A single tyrosine gives this site its character. It is the only aromatic side chain the target offers here, and it sits on a helix among lysines and an arginine, close to a strand lined with greasy residues. The target is the omega subunit of a bacterial RNA polymerase, from Bacilli, a small subunit that helps the enzyme assemble. The binder is a nanobody, a one-domain antibody fragment that makes contact mainly through its loops. The complexes here are model-built, and the effects on binding are predictions from scoring those modelled interfaces, not measurements.

Target sequence: MLYPSIDNLLLKIDSKYSLVTVAAKRARYMQLENDKGVLPSYQSDKFVGKALEEIHAGKLVLQNDDK

Starting nanobody: QVQLVESGGGPVEAGGSLRLSCAASGRTFSINAMAWFRQAPGKEREFLSVLFRSGRRPSIADSVKGRFTMSRDPAKITVYLQMNGLKPEDTAVYYCAATTRNLDWVIVTDDGFDDWGQGTQVTVSS

Co-folded model of the target and the binder:
């Protein structure tokens, strides 16, 4: 994954574990539901990369993990 | 079925503050997240903030971060949007939205939310 950078994504999310987990869940949801995504275009051909782009753009928002 | 009713809108002078309320009724136990959106005339609906049922902190859109905050009452069926430093460009209809989807993420567009209020008008004069 060349884009978005992990450092830029951590500005949007509190934990790299939450980032990976939610990107995978969103990607699975997109695949299972034939969800075309919410951005006008994507750089990635892979659902996980698309989910990361959605997080970076502020369109995919995660529940905070404050435990 | 969840019904949402916004209140607290109205005219306000630039630099002023308003607090909007959104009261939920119906099957409120199934609400997983509540959000605020706004729509200015001739523009698309814009996401402002979201708060998950189990979450302690709202996620706030960059465009209003530092000026708007979101909170909820202890019963978690009423949410608030505190708007400070209001500008004429904040003039819009403000909508409350809710989703019952049991996910720890949400897409912050119209399609990401199942139930919507009728909206409350905020008009910021210069």
């Amino acid at each position: 994954m060349l884009y978005p950078s992990i450092d830029n994504l951590l500005l949007k999310i509190d934990s790299k574990y939450s980032l990976v987990t939610v990107a995978a869940k969103r990607a699975r949801y997109m695949q299972l539901e034939n969800d075309k995504g919410v951005l006008p275009s994507y750089q990635s051909d892979k659902f996980v990369g698309k989910a990361l782009e959605e997080i970076h753009a502020g369109k995919l928002v995660l529940q905070n993990d404050d435990k | 079925q969840v019904q949402l009713v916004e209140s607290g809108g109205g005219p306000v002078e630039a630099g002023g503050s308003l607090r909007l309320s959104c009261a939920a009724s119906g099957r409120t136990f199934s609400i997983n997240a509540m959000a605020w959106f706004r729509q200015a005339p001739g523009k698309e609906r814009e996401f402002l903030s979201v708060l998950f049922r189990s979450g302690r902190r709202p996620s706030i859109a960059d465009s209003v971060k530092g000026r708007f905050t979101m909170s909820r009452d202890p019963a978690k069926i009423t949410v608030y949007l505190q708007m400070n430093g209001l500008k004429p460009e904040d003039t819009a209809v403000y909508y409350c939205a809710a989703t019952t989807r049991n996910l720890d993420w949400v897409i912050v567009t119209d399609d990401g939310f199942d139930d919507w209020g009728q909206g409350t008008q905020v008009t910021v004069s210069s």

Numbering simply counts along each chain as shown, so it does not follow an antibody numbering scheme. The tyrosine is Tyr29 of the target. In the starting model, the binder's third loop (CDR3) does most of the work. Its Trp105 packs against the target's Val22, Arg26, Tyr29 and Leu60, and its Ile107 covers Arg26, Val38 and Leu60. The backbones of binder residues Asp104, Val106 and Val108 hydrogen-bond with those of target Gln63, Val61 and Lys59, so the loop runs along the target strand. Asp104 also forms a salt bridge with Lys25 of the target. From the second loop (CDR2), binder Phe52 packs on Val61, Leu62 and Gln63, while Arg57 pairs with the acids Asp14 and Asp66.

The first variant carries two CDR3 substitutions, histidine in place of Leu103 and proline in place of Ile107. Together they are predicted to be beneficial, and both are carried into the new parent. Leu103 has only a marginal contact with target Tyr29, whereas His103 packs against it. Pro107 keeps the contacts with Val38 and Leu60 but gives up Arg26. Elsewhere, binder Ser54 gains a hydrogen bond to Gln63. An aromatic histidine is probably a better partner for a tyrosine than leucine is, but the two substitutions are not separated here, so neither can claim the gain.

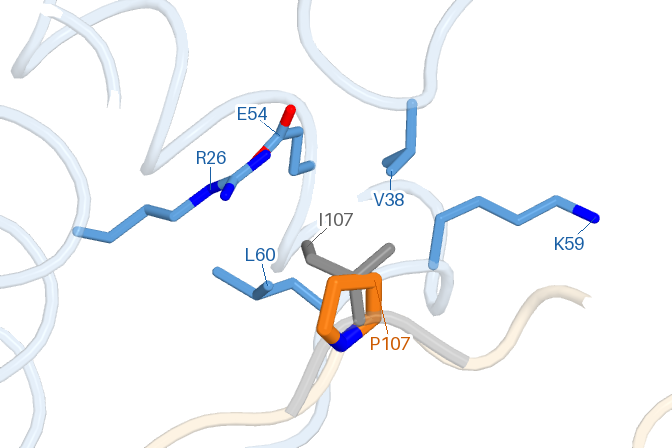
Proline in place of Ile107 of the binder, with the old side chain in gray, the new one in orange, and target residues Arg26, Val38, Glu54, Lys59 and Leu60 in blue. In every panel, a dashed line is a polar contact in that particular model; the text counts only contacts that most of the models share.

Next comes glutamate in place of Asp104, at the start of the stretch that pairs with the target strand. This substitution is predicted to be neutral, and the parent stays as it is. Asp104 holds a salt bridge with target Lys25 and a backbone hydrogen bond with Gln63. Glu104 retains both and adds packing on Val22. Around it, binder Phe52 gains contact with Val61 while Thr109 loses its contact with Val38. The likely reason for the small effect is that the negative charge facing Lys25 is preserved.

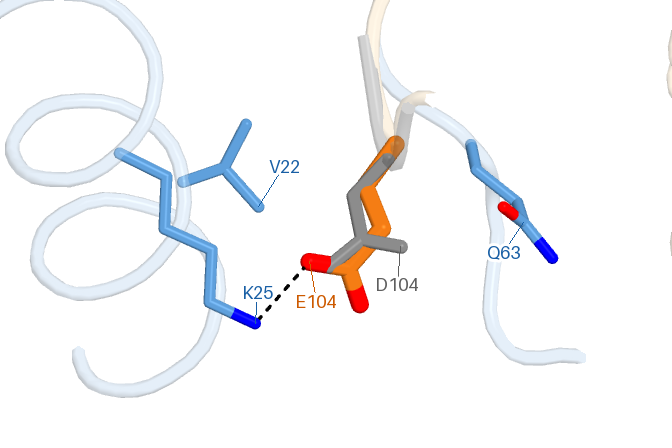
Glutamate in place of Asp104, shown with target residues Val22, Lys25 and Gln63.

The third variant has threonine in place of Arg57, in CDR2. The prediction is again neutral, so Arg57 stays in the parent. Arginine forms salt bridges with target Asp14 and Asp66. Threonine has no charge and loses both, but it hydrogen-bonds to Asp66 through its side chain and its backbone. Binder Ser59 also gains packing on Val61. The new hydrogen bonds may roughly offset the lost charge pairing.

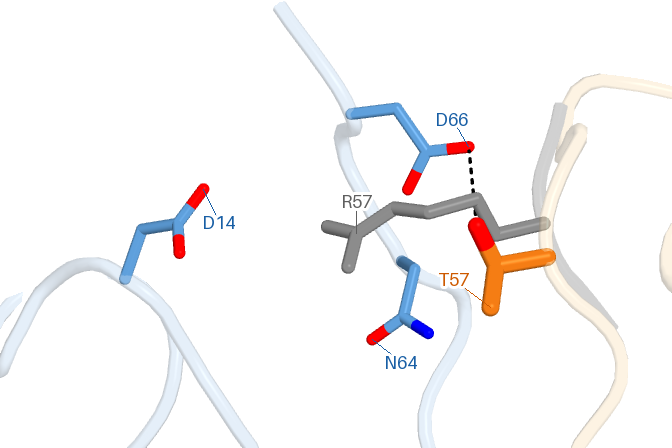
Threonine in place of Arg57, shown with target residues Asp14, Asn64 and Asp66.

Methionine in place of Val106 tests the middle of the strand-pairing stretch in CDR3. This variant is predicted to be deleterious, and valine is kept. The contacts give little warning: the backbone hydrogen bond with target Val61 survives, Met106 adds packing on that same residue, and binder Phe52 and Ser59 also gain contact with it. Perhaps the longer, more flexible side chain fits less well here, but the listed contacts do not show a cost.

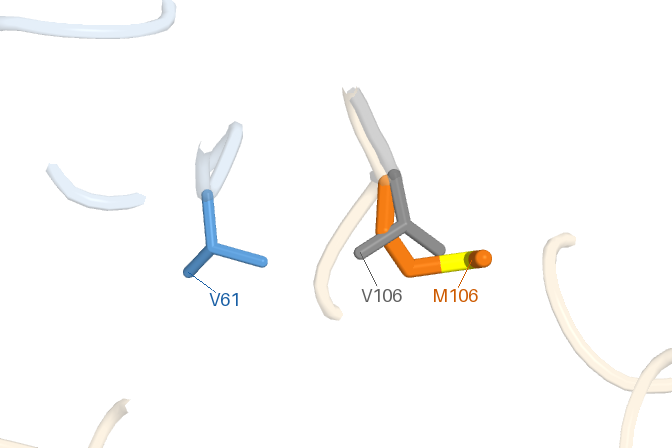
Methionine in place of Val106, shown with target residue Val61.

Serine in place of Gly55, at the tip of CDR2, is a tiny change, adding little more than a hydroxyl group. It is predicted to stabilize the complex, and Ser55 joins the parent. Glycine has no side chain to offer and makes no lasting contact with the target. The serine side chain hydrogen-bonds to target Asn64, at both its backbone and its side chain. A small polar group placed beside a polar loop residue is a plausible source of the gain, and since this is the only substitution, the predicted benefit belongs to it.

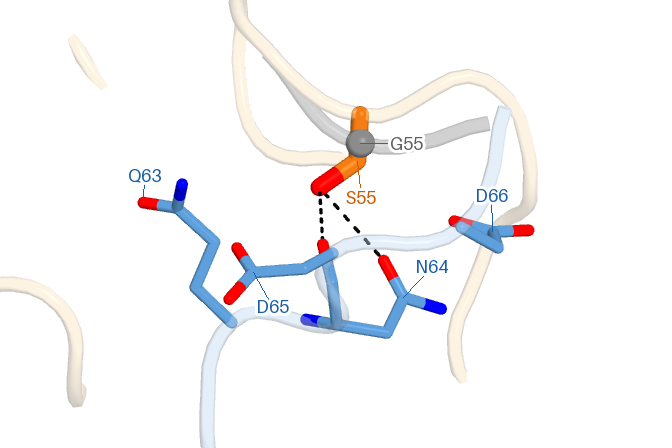
Serine in place of Gly55, shown with target residues Gln63, Asn64, Asp65 and Asp66.

The next variant puts leucine in place of Trp105, the CDR3 residue at the heart of the interface. It is predicted to be strongly deleterious, and tryptophan remains. In the parent, Trp105 packs on target Val22, Arg26, Tyr29 and Leu60. Leu105 still touches Val22, Arg26 and Leu60, and picks up Lys25 and Leu62, but it loses Tyr29. Binder His103 gains a hydrogen bond to target Glu33 and Asp104 packs on Lys25, while binder Lys65 ends up near target Lys12, an unfavorable meeting of like charges. The main loss is probably the broad aromatic surface that leucine cannot replace.

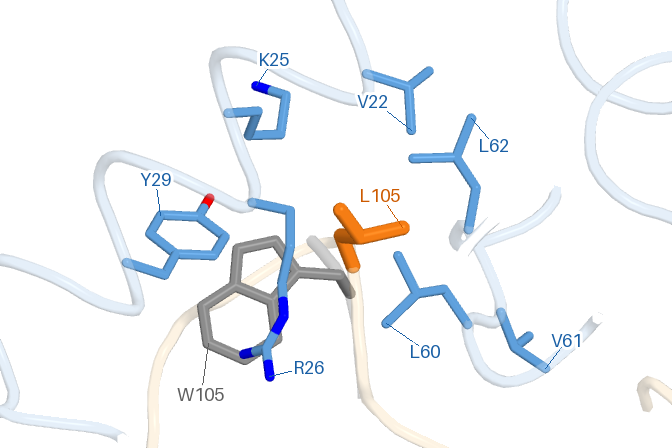
Leucine in place of Trp105, shown with target residues Val22, Lys25, Arg26, Tyr29, Leu60, Val61 and Leu62.

Threonine in place of Arg57 now returns, this time in a parent that has Ser55 nearby. The substitution is once more predicted to be neutral, and the parent does not change. Here Arg57 has its salt bridges with target Asp14 and Asp66, packs on Asp66, and uses its backbone to hydrogen-bond to Asn64. Thr57 gives up the charge pairing but keeps the backbone bond to Asn64, adds one to Asp66, and reaches Asp66 with its side chain as well. As before, hydrogen bonding may make up for the missing charge.

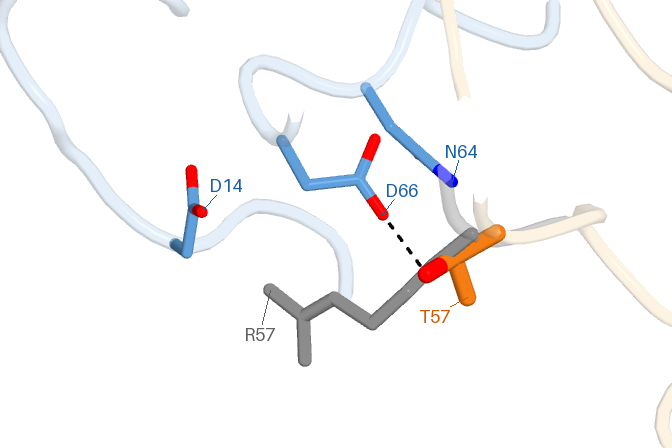
Threonine in place of Arg57 in the parent carrying Ser55, shown with target residues Asp14, Asn64 and Asp66.

Two substitutions already met singly are then combined: threonine in place of Arg57 and glutamate in place of Asp104. The pair is predicted to be neutral, and neither is carried forward. Thr57 makes the same exchange as before, swapping salt bridges for hydrogen bonds to Asp66. Glu104 keeps the salt bridge with target Lys25 and the backbone bond with Gln63, though it loses the packing on Gln63 that Asp104 has in this parent. The essential polar partners remain at both positions, which fits the lack of change.

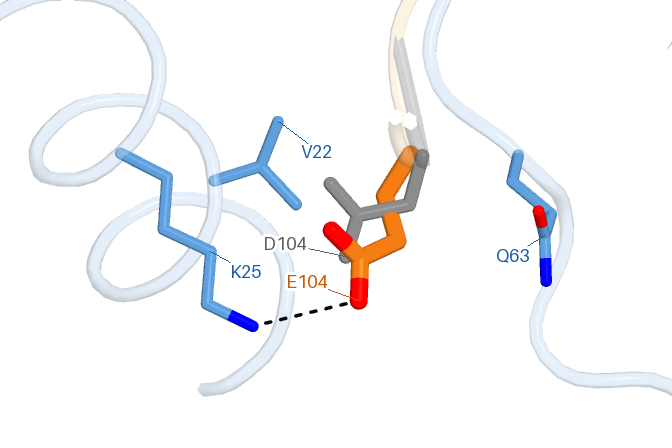
Glutamate in place of Asp104, from the variant that also carries Thr57, shown with target residues Val22, Lys25 and Gln63.

Asparagine in place of Arg57 offers another uncharged, polar side chain at the same CDR2 position. It too is predicted to be neutral, leaving arginine in the parent. Asn57 loses the salt bridges with target Asp14 and Asp66, but it still packs on Asp66 and hydrogen-bonds to it through side chain and backbone, while keeping its backbone bond to Asn64. Like threonine, it seems to show that a polar side chain can serve here without a positive charge.

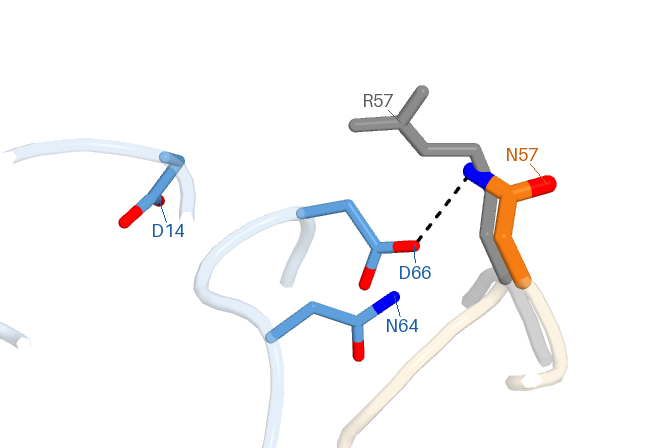
Asparagine in place of Arg57, shown with target residues Asp14, Asn64 and Asp66.

Attention returns to the residue facing the target's tyrosine, with tyrosine in place of His103. This variant is predicted to be deleterious, and the histidine stays. Both side chains are aromatic, and both pack on target Tyr29, so the contacts do not explain the result. Tyrosine is the larger of the two, and its extra bulk may be hard to accommodate, but that remains a guess.

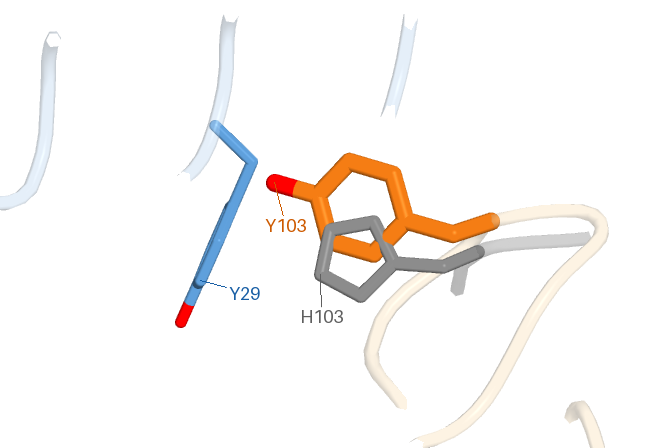
Tyrosine in place of His103, shown with target residue Tyr29.

Phenylalanine in place of Trp105 is a gentler test of the central position than leucine, since it keeps an aromatic ring. Even so, it is predicted to be strongly deleterious, and tryptophan is retained. The model does not place this variant's interface reliably, so there are no new contacts to compare with the parent's packing on target Val22, Arg26, Tyr29 and Leu60. Phenylalanine is smaller than tryptophan, and a loss of buried surface would fit both this result and the one for leucine.

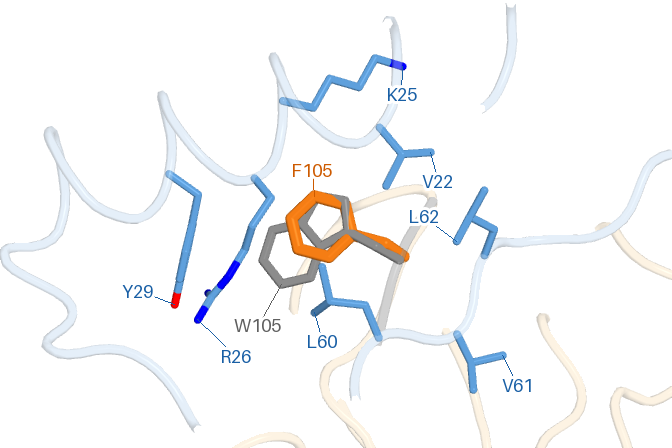
Phenylalanine in place of Trp105, shown with target residues Val22, Lys25, Arg26, Tyr29, Leu60, Val61 and Leu62.

A broader variant makes four substitutions at once: valine in place of Ala33 in the first loop (CDR1), threonine in place of Arg57, serine in place of Arg101 in CDR3, and glutamate in place of Asp104. The set is predicted to be beneficial, and all four enter the parent. Thr57 again trades salt bridges for hydrogen bonds to target Asp66. Glu104 keeps Lys25 and Gln63 and packs on Val22. Positions 33 and 101 have no steady contact with the target before or after. Since the 57 and 104 pair is neutral without them, the other two may matter, perhaps indirectly, but the contacts do not show how and no variant isolates either one.

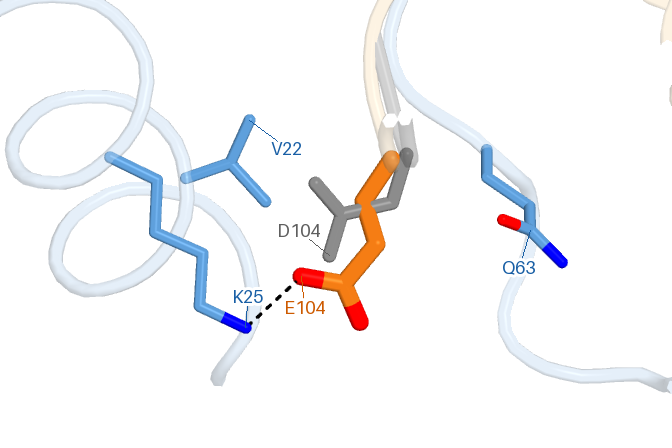
Glutamate in place of Asp104, from the variant with four substitutions, shown with target residues Val22, Lys25 and Gln63.

Now two substitutions enlarge side chains facing the target strand: tyrosine in place of Phe52 and phenylalanine in place of Val106. Together they are predicted to be strongly deleterious, so the parent keeps Phe52 and Val106. In that parent, Phe52 packs on target Leu62 and Gln63, and Val106 shares a backbone hydrogen bond with Val61. The variant's interface cannot be modelled dependably, so its contacts are unknown. Added bulk at 106 is one possible cause, in keeping with the methionine result, but the blame cannot be divided between the two.

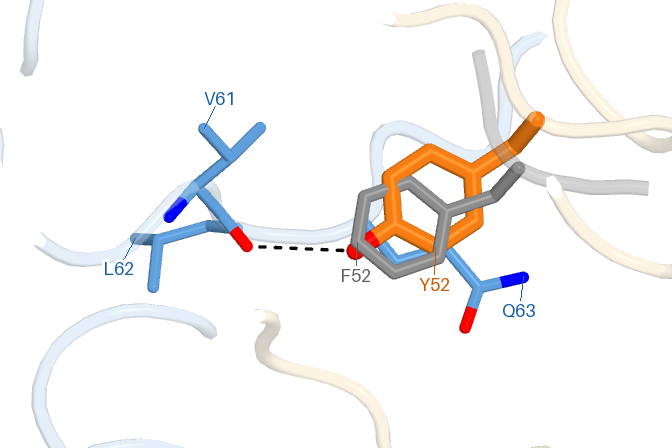
Tyrosine in place of Phe52, shown with target residues Val61, Leu62 and Gln63.

Glutamine in place of Val108 swaps a greasy CDR3 side chain for a polar one. It is predicted to destabilize the complex strongly, and valine is kept. Yet Gln108 retains the backbone hydrogen bond with target Lys59 and the packing on Lys59 and Val61, and its side chain even adds a hydrogen bond to the backbone of Gly58. The contact list alone therefore suggests no loss. A plausible reason is the cost of burying a polar side chain where a greasy one sits comfortably.

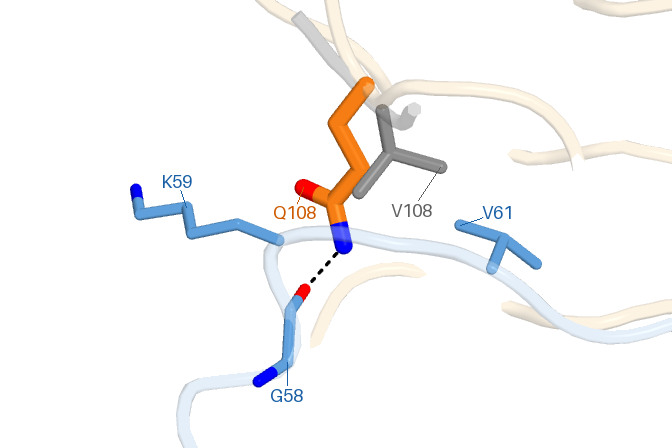
Glutamine in place of Val108, shown with target residues Gly58, Lys59 and Val61.

Two CDR2 substitutions follow, histidine in place of Arg56 and threonine in place of Ser59. The pair is predicted to be neutral and is not adopted. Arg56 meets the target through a backbone hydrogen bond to Asp66. His56 keeps that bond and adds a side-chain hydrogen bond and packing on the same residue. Ser59 has only slight contact with Val61, Leu62 and Asn64, while Thr59 packs on Val61. These extra contacts bring no predicted gain, a reminder that more contacts need not mean tighter binding.

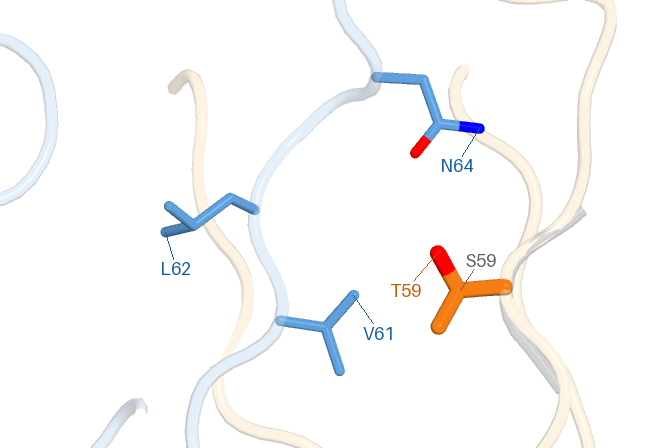
Threonine in place of Ser59, shown with target residues Val61, Leu62 and Asn64.

Arginine in place of Ser54 brings a large, charged side chain into CDR2. The prediction is neutral, and serine stays. Ser54 hydrogen-bonds to target Gln63 and packs on Lys67. Arg54 loses both, keeping only faint contact with Gln63 and Asp66. The contacts would suggest some cost, so they do not explain the result. Perhaps the serine's interactions contribute little.

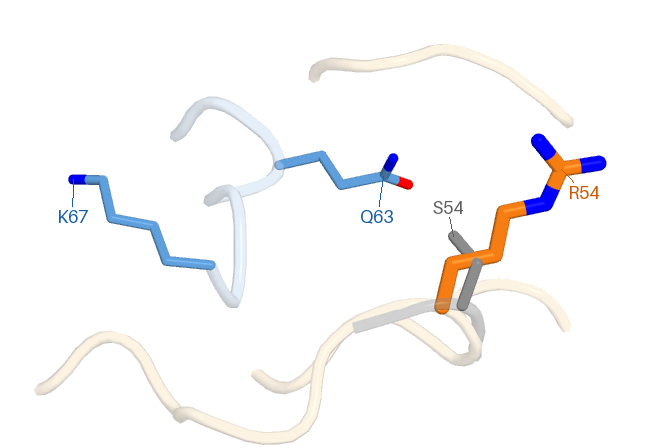
Arginine in place of Ser54, shown with target residues Gln63 and Lys67.

The last variant changes four positions: tryptophan in place of Val50, asparagine in place of Ser54, tryptophan in place of Val106, and aspartate in place of Thr109. It is predicted to be strongly deleterious, and none is kept. In the parent, Val50 packs on target Val61, Ser54 holds Gln63 and Lys67, Val106 pairs with Val61 through the backbone, and Thr109 lightly touches Val38 and Lys59. The model gives no reliable placement for the variant. Crowding by two bulky tryptophans near Val61 is a reasonable suspicion, but the four effects cannot be separated.

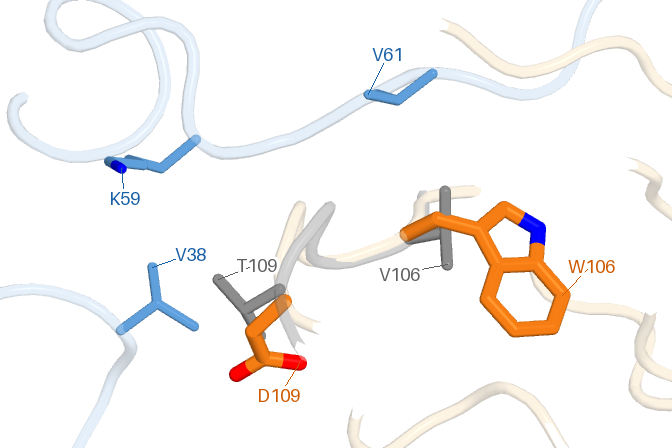
Tryptophan in place of Val106 and aspartate in place of Thr109, shown with target residues Val38, Lys59 and Val61.

The best design overall is therefore the parent established by the variant with four substitutions that included Val33 and Glu104. It is predicted to bind far better than the starting nanobody, though its modelled interface carries only moderate confidence.

Final nanobody: QVQLVESGGGPVEAGGSLRLSCAASGRTFSINVMAWFRQAPGKEREFLSVLFRSSRTPSIADSVKGRFTMSRDPAKITVYLQMNGLKPEDTAVYYCAATTSNHEWVPVTDDGFDDWGQGTQVTVSS

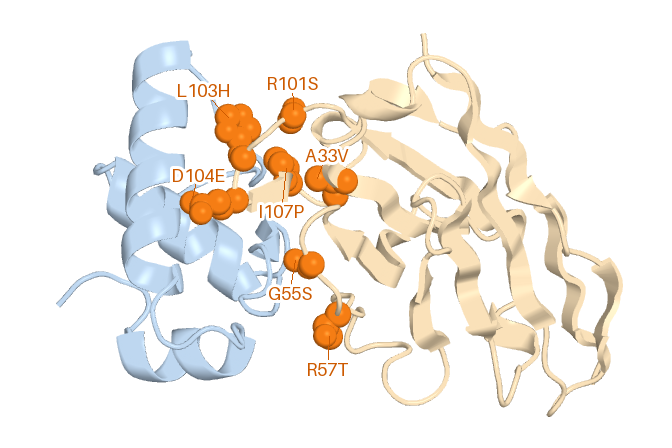
The whole final complex, with the target in pale blue, the binder in pale orange, and the side chains that differ from the start as orange spheres.

Taken together, the predictions favor a binder that lays its CDR3 along the target strand from Lys59 to Gln63 and fills the greasy patch beside Tyr29. Position 105 wants tryptophan: leucine and phenylalanine are both predicted to be far worse. Position 104 wants an acid facing Lys25, and aspartate and glutamate serve about equally well, though no uncharged residue is tried there. Position 106 favors a compact valine. Methionine is predicted to be worse, and phenylalanine and tryptophan appear only in poor combinations. Position 108 also favors valine, and polar glutamine is best avoided.

Facing Tyr29, histidine at 103 is favored over tyrosine. Proline at 107 arrives with that histidine, so its own share is unknown. In CDR2, serine at 55 is the clearest small gain, offering a hydrogen bond to Asn64. Position 57 needs only a polar side chain near Asp66, since arginine, threonine and asparagine come out alike. Position 54 tolerates serine or arginine, and the joint change at 56 and 59 is tolerated too. Phe52 and Val50 are best left in place, although the evidence against changing them comes only from combinations. Finally, Val33 and Ser101 belong to a beneficial set without touching the target, so they are worth keeping, with their individual roles still open.